Fitting a nanobody to a bacterial YdhG-like protein

The nanobody covers a surface made mostly of loops on its target, a bacterial YdhG-like domain-containing protein. Aromatic side chains and a methionine lie there alongside serines and basic residues.

Target sequence: MSAEVAAYIAALLPAFRDAALTLRAEIAALLPDHIECMSYAMPGFRAPGKAGKMVVGYAAFKHHLGLYPHSGSIIPQINCAPFKTSRSGVLFTPDSPLPPALIEQIIRARQRELAKPAAK

Starting nanobody: EVQLLESGGGEVQPGGSLRLSCAASGFTLSSYGTSWYRQAPGKQREWVSYIDTDGLTFYAESVKGRFTISRDNAKNTLYLQMSSLRAEDTAVYYCAKGFEGVDVAIFPGDVGVWGQGTLVTVKP

Predicted structure:
Amino acid sequence: MSAEVAAYIAALLPAFRDAALTLRAEIAALLPDHIECMSYAMPGFRAPGKAGKMVVGYAAFKHHLGLYPHSGSIIPQINCAPFKTSRSGVLFTPDSPLPPALIEQIIRARQRELAKPAAK
Amino acid sequence: EVQLLESGGGEVQPGGSLRLSCAASGFTLSSYGTSWYRQAPGKQREWVSYIDTDGLTFYAESVKGRFTISRDNAKNTLYLQMSSLRAEDTAVYYCAKGFEGVDVAIFPGDVGVWGQGTLVTVKP
Repeated sequence: MSAEVAAYIAALLPAFRDAALTLRAEIAALLPDHIECMSYAMPGFRAPGKAGKMVVGYAAFKHHLGLYPHSGSIIPQINCAPFKTSRSGVLFTPDSPLPPALIEQIIRARQRELAKPAAK
Repeated sequence: EVQLLESGGGEVQPGGSLRLSCAASGFTLSSYGTSWYRQAPGKQREWVSYIDTDGLTFYAESVKGRFTISRDNAKNTLYLQMSSLRAEDTAVYYCAKGFEGVDVAIFPGDVGVWGQGTLVTVKP
């Protein structure tokens, strides 16, 4: 865990801290070779290499947490019910965590998106 | 019609201060997460700061400690107080609002409305 991510999580309320640590552990297991970092003032993981792009991030807010694949094209293509969504994220609470299968589906969809060649 | 109108940009010396304003019309500002972005010449638009519906504030590392986002609900106006300005802060600054029903408009994909921008130039 990077020092910046550790500081971010330590500053959360206890219930949100535990949820963030659980989510982080699930993501880290899916992305063992990825680089942990901060982006948009939230923790996340980017692809290996100096120019590796963000694959996923997460954050806690006053009343919920969110998982963000750093793309507005991923969440609209996935059935995230019953969780509230935006174009760039899916929201959850400590009492209603995201299913591991949904977390993996979102992460793998972002990885497939990143593997496509950029349009010229 | 939903609109965001930025103002307060201008030329400033290094170490100087400016306050940007973003007047919102056609919606209630405090009902949405709102952000400031900036775009320097030849660069991609980058996130600067975010304030959520509950008033929690977030900052890009490059501006943390120097910039302050705030909101005046009575005036329906978003602000960015900039201090200790540097040459790398030279950019067009945009305010941004999420789509209807979006609590968090921190990512460009979640932005529903952009302002037209206000130019900040920090002289060398």

All structures and effects on binding come from computer modelling, not from measurement. Residues are numbered sequentially along each chain, not by an antibody scheme. Each step makes one or more swaps in the incumbent, the best nanobody so far.

Step 1. What does reversing a CDR2 charge with Asp54→Arg do? Prediction: binding is about unchanged, and the starting design stays. Asp54 rests against target Lys62, whereas the arginine only grazes target Ala60. The nanobody also shifts, and its Ile106 gains contact with target Phe61, which may offset the loss.

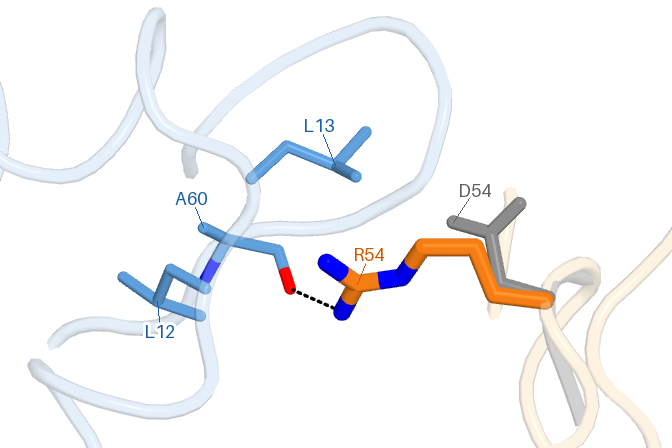
Asp54→Arg near target Leu12, Leu13 and Ala60, with the old binder laid onto the new pose, the old side chain gray, the new one orange and target residues blue. Each close-up shows one of several predicted models, with close polar atoms joined by dashes; the text goes by what most predictions agree on, which may be fewer bonds.

Step 2. How does Phe99→Tyr + Val104→Ile in CDR3 fare? Prediction: the effect is neutral, and neither swap is kept. Phe99 hardly reaches target Arg87, while tyrosine lies against it and forms a hydrogen bond. Ile104 retains valine's contact with target Phe61 and adds target Tyr68. Extra contacts need not make a better predicted binder.

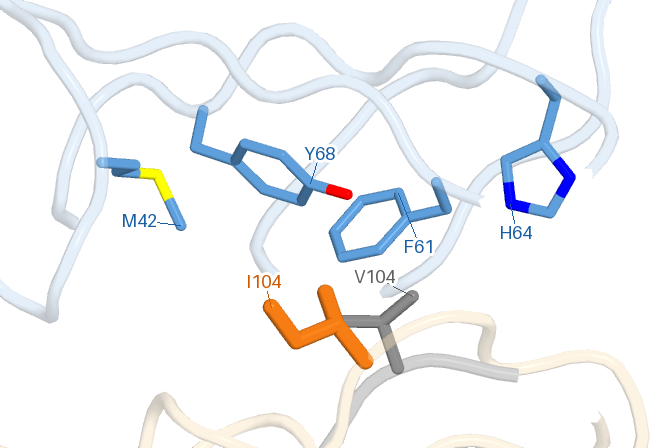
Val104→Ile among target Met42, Phe61, His64 and Tyr68.

Step 3. What follows from Phe107→Asp in CDR3? Prediction: the variant is a poorer predicted binder and is dropped. Phe107 nestles among target Tyr40, Met42, Tyr68, His70 and Ser88, and with aspartate the model cannot place the nanobody reliably. A small, charged group probably cannot replace a ring in this largely aromatic pocket.

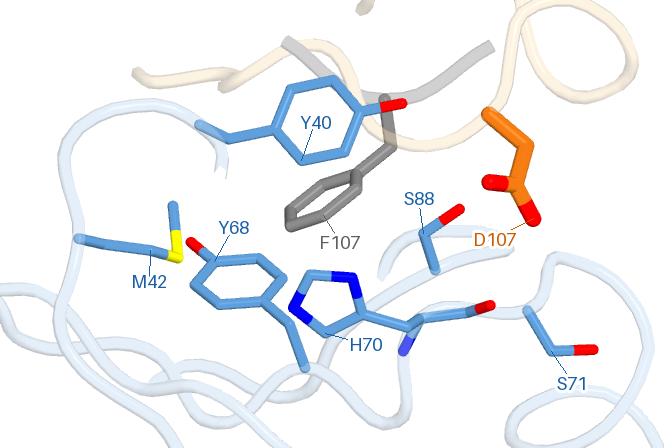
Phe107→Asp laid onto the earlier pose, with target Tyr40, Met42, Tyr68 and His70.

Step 4. What if two CDR3 acids give way, in Asp103→Leu + Asp110→Ser? Prediction: modelled binding is weaker, so the incumbent stands. Asp103 touches target His64, while Asp110 hydrogen-bonds to target Ser86 and Ser88 and to the backbone of Arg87 and Ser88. The variant has no dependable placement. Losing that network is a plausible cause, though the two swaps are not separated.

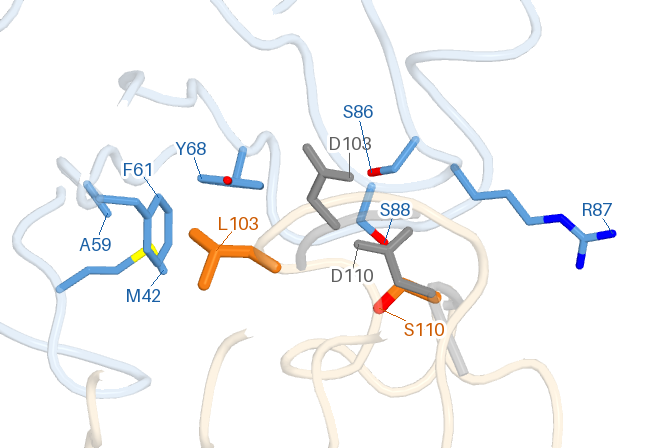
Asp103→Leu + Asp110→Ser laid onto the earlier pose, with target Phe61, Tyr68, Ser86, Arg87 and Ser88.

Step 5. What does Pro108→Glu do in CDR3? Prediction: the nanobody is about as likely to bind, by the model, and the swap is not adopted. Proline only brushes target Tyr40, and glutamate finds no lasting partner. Binder Ile106 picks up target Phe61 without evident benefit.

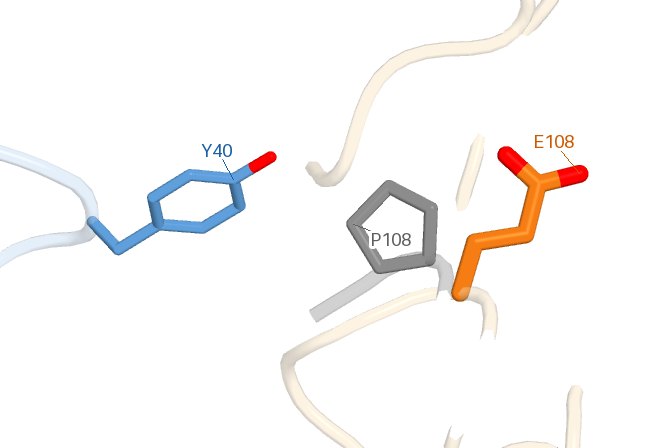
Pro108→Glu beside target Tyr40.

Step 6. What happens when a CDR2 swap joins it, in Phe58→Ala + Pro108→Glu? Prediction: the pair is predicted to improve binding, and both enter the incumbent. Phe58 lies against target Ala41 and Phe61, whereas alanine just skims Ala41, and Glu108 again has no steady partner. Since Pro108→Glu alone is neutral, the gain seems to come from removing the ring, although the contacts do not show why.

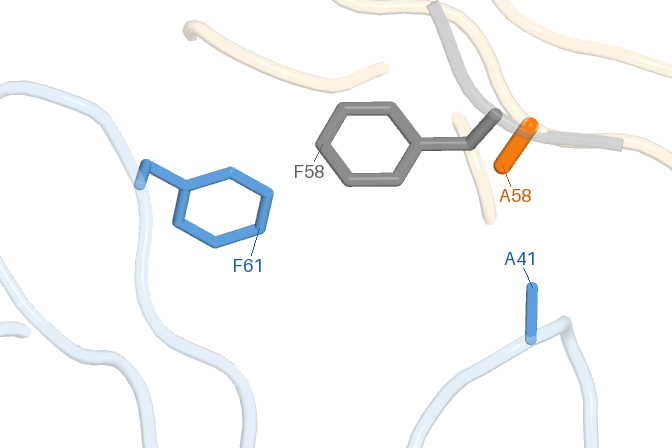
Phe58→Ala beside target Ala41 and Phe61.

Step 7. How does Asp54→Gly + Phe107→Lys, spanning CDR2 and CDR3, turn out? Prediction: the variant is far less likely to bind, by the model, and is discarded. In the incumbent, Asp54 meets target Lys62 and Phe107 fills the aromatic pocket, but the variant yields no trustworthy pose. As in step 3, a charge probably suits that pocket poorly, though the glycine may contribute.

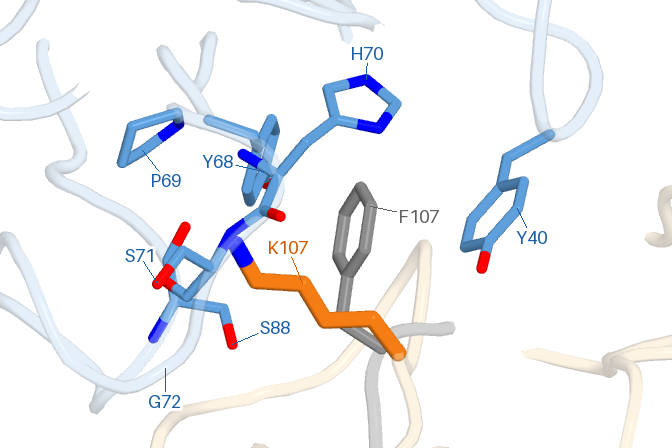
Phe107→Lys laid onto the earlier pose, with target Tyr40, Tyr68, His70 and Ser88.

Step 8. What about Asp54→Ser alone in CDR2? Prediction: the computed effect is negative, so aspartate remains. Serine gives up the contact with target Lys62 and finds no stable replacement. An acid near that lysine is probably useful, and arginine may escape the cost in step 1 because the pose shifts.

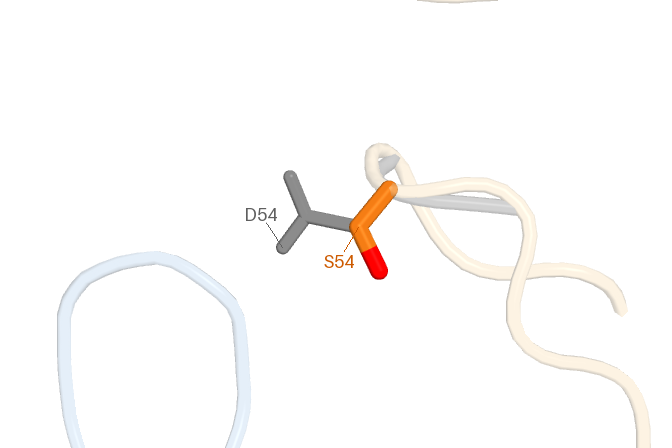
Asp54→Ser with the old binder laid onto the new pose and no target residue near enough to draw.

Step 9. What comes of giving CDR3 another side chain with Gly109→Asp? Prediction: this is a better predicted binder and becomes the incumbent. Glycine makes only glancing contact with target Arg87 and Ser88. Aspartate settles against target Gly72 and hydrogen-bonds to its backbone, which apparently outweighs a lost hydrogen bond between binder Asp103 and target His64.

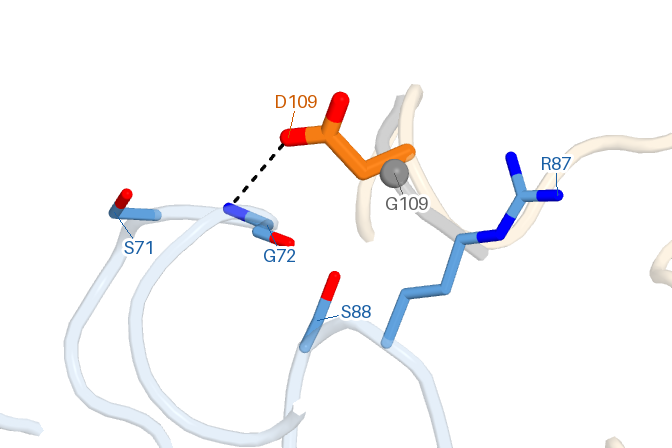
Gly109→Asp with target Ser71, Gly72, Arg87 and Ser88.

Step 10. Where does Leu56→Thr + Val102→Glu lead, making CDR2 and CDR3 more polar? Prediction: the pair is expected to impair binding and is left behind. Leu56 leans on target Phe61, while threonine merely grazes target Lys62. Position 102 stays marginal, brushing target Ser86 as valine and both Thr85 and Ser86 as glutamate. Lost hydrophobic contact may be responsible, but neither swap is tested alone.

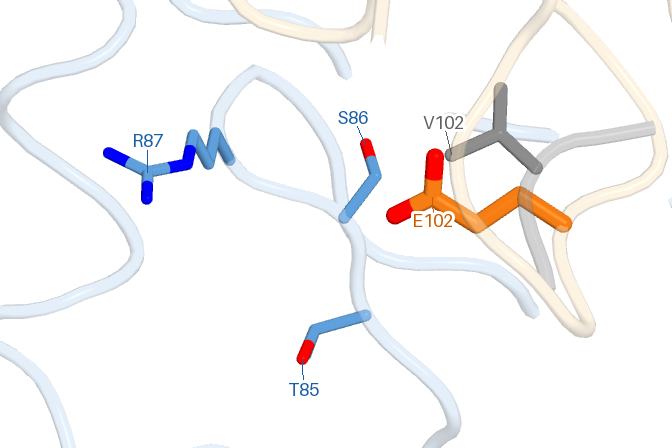
Val102→Glu near target Thr85, Ser86 and Arg87.

Step 11. How does lengthening a CDR3 acid with Asp109→Glu play out? Prediction: modelled binding is weaker, and Asp109 stays. Glutamate still touches target Gly72 but loses the backbone hydrogen bond. The charge is the same, so the extra methylene probably carries the carboxylate out of position.

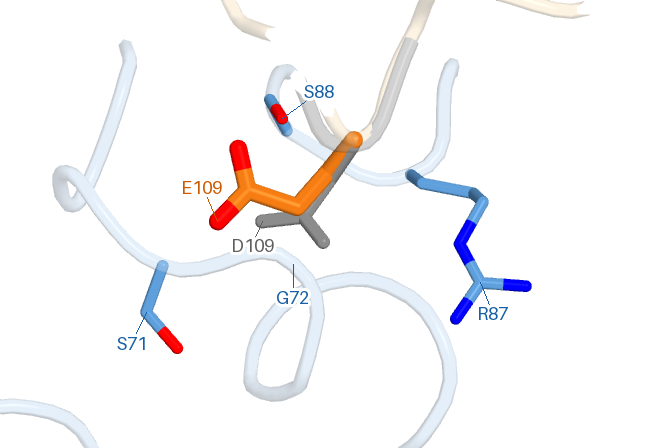
Asp109→Glu with target Ser71, Gly72, Arg87 and Ser88.

Step 12. What if CDR2 loses an acid and CDR3 gains one, through Asp52→Ser + Val102→Glu? Prediction: the result is a poorer predicted binder, and the incumbent holds. Serine loses the faint contact of Asp52 with target Phe61, while Glu102 sits more firmly against target Ser86 than valine does. These changes explain little. Glu102 is shared with step 10, which casts suspicion on it without isolating it.

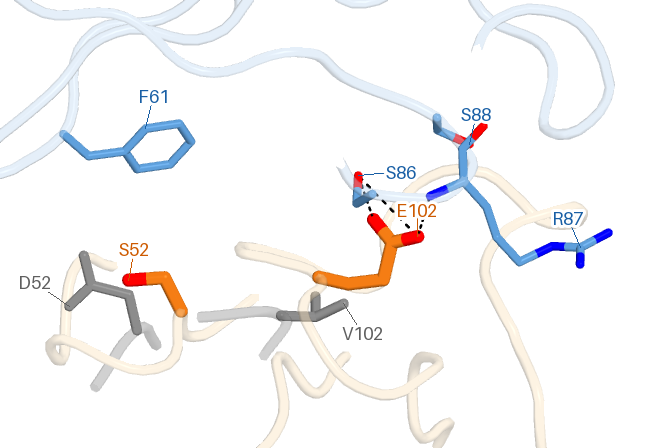
Asp52→Ser + Val102→Glu with target Phe61, Ser86, Arg87 and Ser88.

Step 13. What does Tyr50→Trp + Asp109→Ser do across CDR2 and CDR3? Prediction: modelled binding is far stronger, and both swaps are carried forward. Tyr50 scarcely reaches target Phe61, whereas the larger tryptophan rests against it. Position 109 trades its hydrogen bond to target Gly72 for one to target Ser88, and binder Leu56 gains contact with target Lys62. Fuller aromatic packing and the new bond may both help, but their shares are unknown.

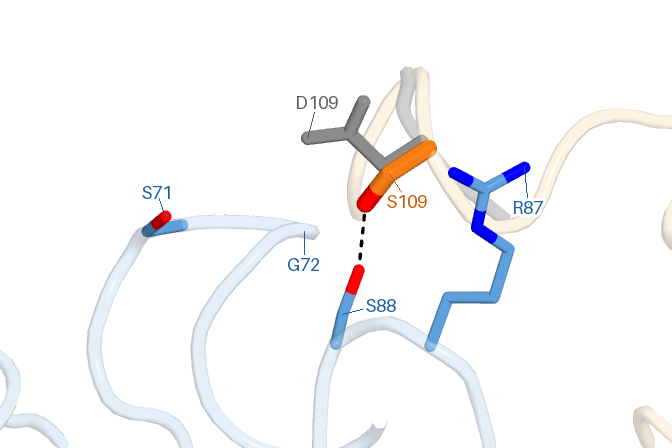
Asp109→Ser with target Ser71, Gly72, Arg87 and Ser88.

Step 14. How do neighbouring rings in CDR3, Ser109→Tyr + Asp110→Tyr, fare? Prediction: the computed effect is strongly negative, and neither is kept. Ser109 and Asp110 both hydrogen-bond to the target's Ser86–Ser88 loop, and with the tyrosines the model reaches no convincing pose. The rings are probably too bulky to reproduce that close polar fit.

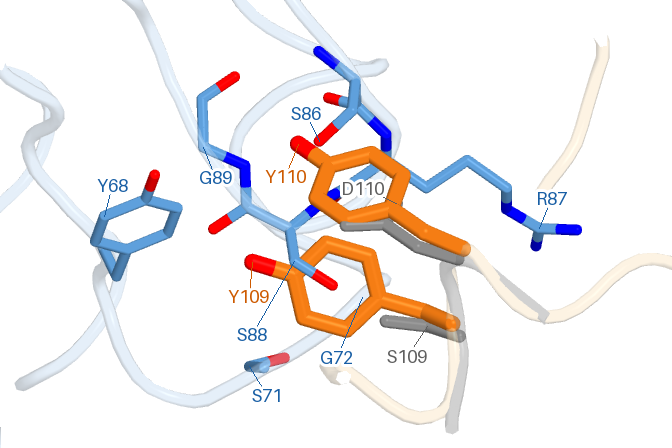
Ser109→Tyr + Asp110→Tyr laid onto the earlier pose, with target Tyr68, Gly72, Ser86, Arg87 and Ser88.

Step 15. What does an amide do in CDR3, with Asp110→Gln? Prediction: the variant is a far poorer predicted binder, so Asp110 stays. Glutamine still touches target Ser88 but makes none of aspartate's hydrogen bonds. Binder Glu100 and Asp103 gain contacts with target Ser86, while binder Leu56 and Ile106 lose theirs with target Lys62 and Phe61, respectively. This single swap suggests that the target loop needs aspartate's short reach, its charge, or both.

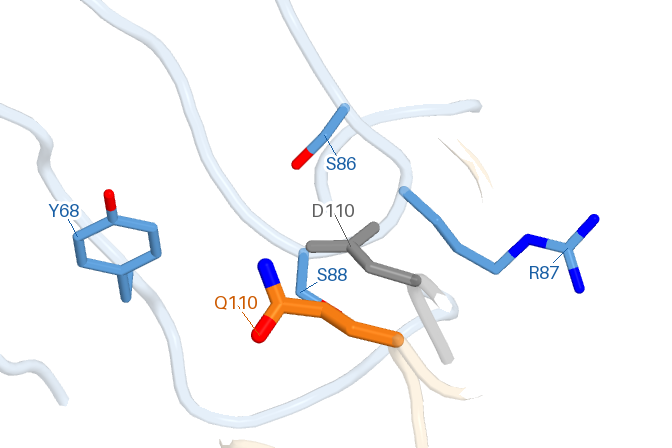
Asp110→Gln with target Tyr68, Ser86, Arg87 and Ser88.

The best design overall comes from step 13. It carries Tyr50→Trp + Phe58→Ala + Pro108→Glu + Gly109→Ser and is a far better predicted binder than the start, with a confidently modelled interface.

Final nanobody: EVQLLESGGGEVQPGGSLRLSCAASGFTLSSYGTSWYRQAPGKQREWVSWIDTDGLTAYAESVKGRFTISRDNAKNTLYLQMSSLRAEDTAVYYCAKGFEGVDVAIFESDVGVWGQGTLVTVKP

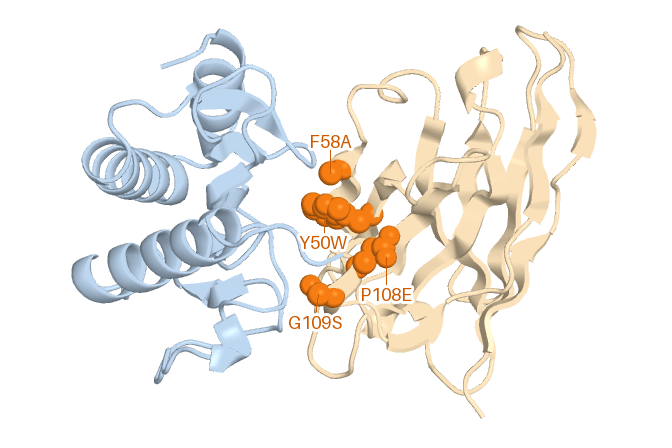
The final complex, with the target pale blue, the binder pale orange and side chains that differ from the start as orange spheres.

The predictions favor a binder with two CDR3 anchors: an aromatic Phe107 among target Tyr40, Met42, Tyr68 and His70, and a short, acidic Asp110 bonded to the target's Ser86–Ser88 loop. Around them, the favored design covers target Phe61 with hydrophobic Trp50, Leu56, Val104 and Ile106, and sets framework Trp47 against target Tyr40 and Ala41. Its acids face lysines, with Asp54 beside target Lys62 and Asp103 in a salt bridge with target Lys84.

The predictions also favor a small side chain at binder position 58 and a short hydrogen-bonding one at 109, while 108 accepts proline or glutamate. They argue against a charge at 107, serine at 54, glutamate at 109 and replacing Asp110, and less certainly against glutamate at 102.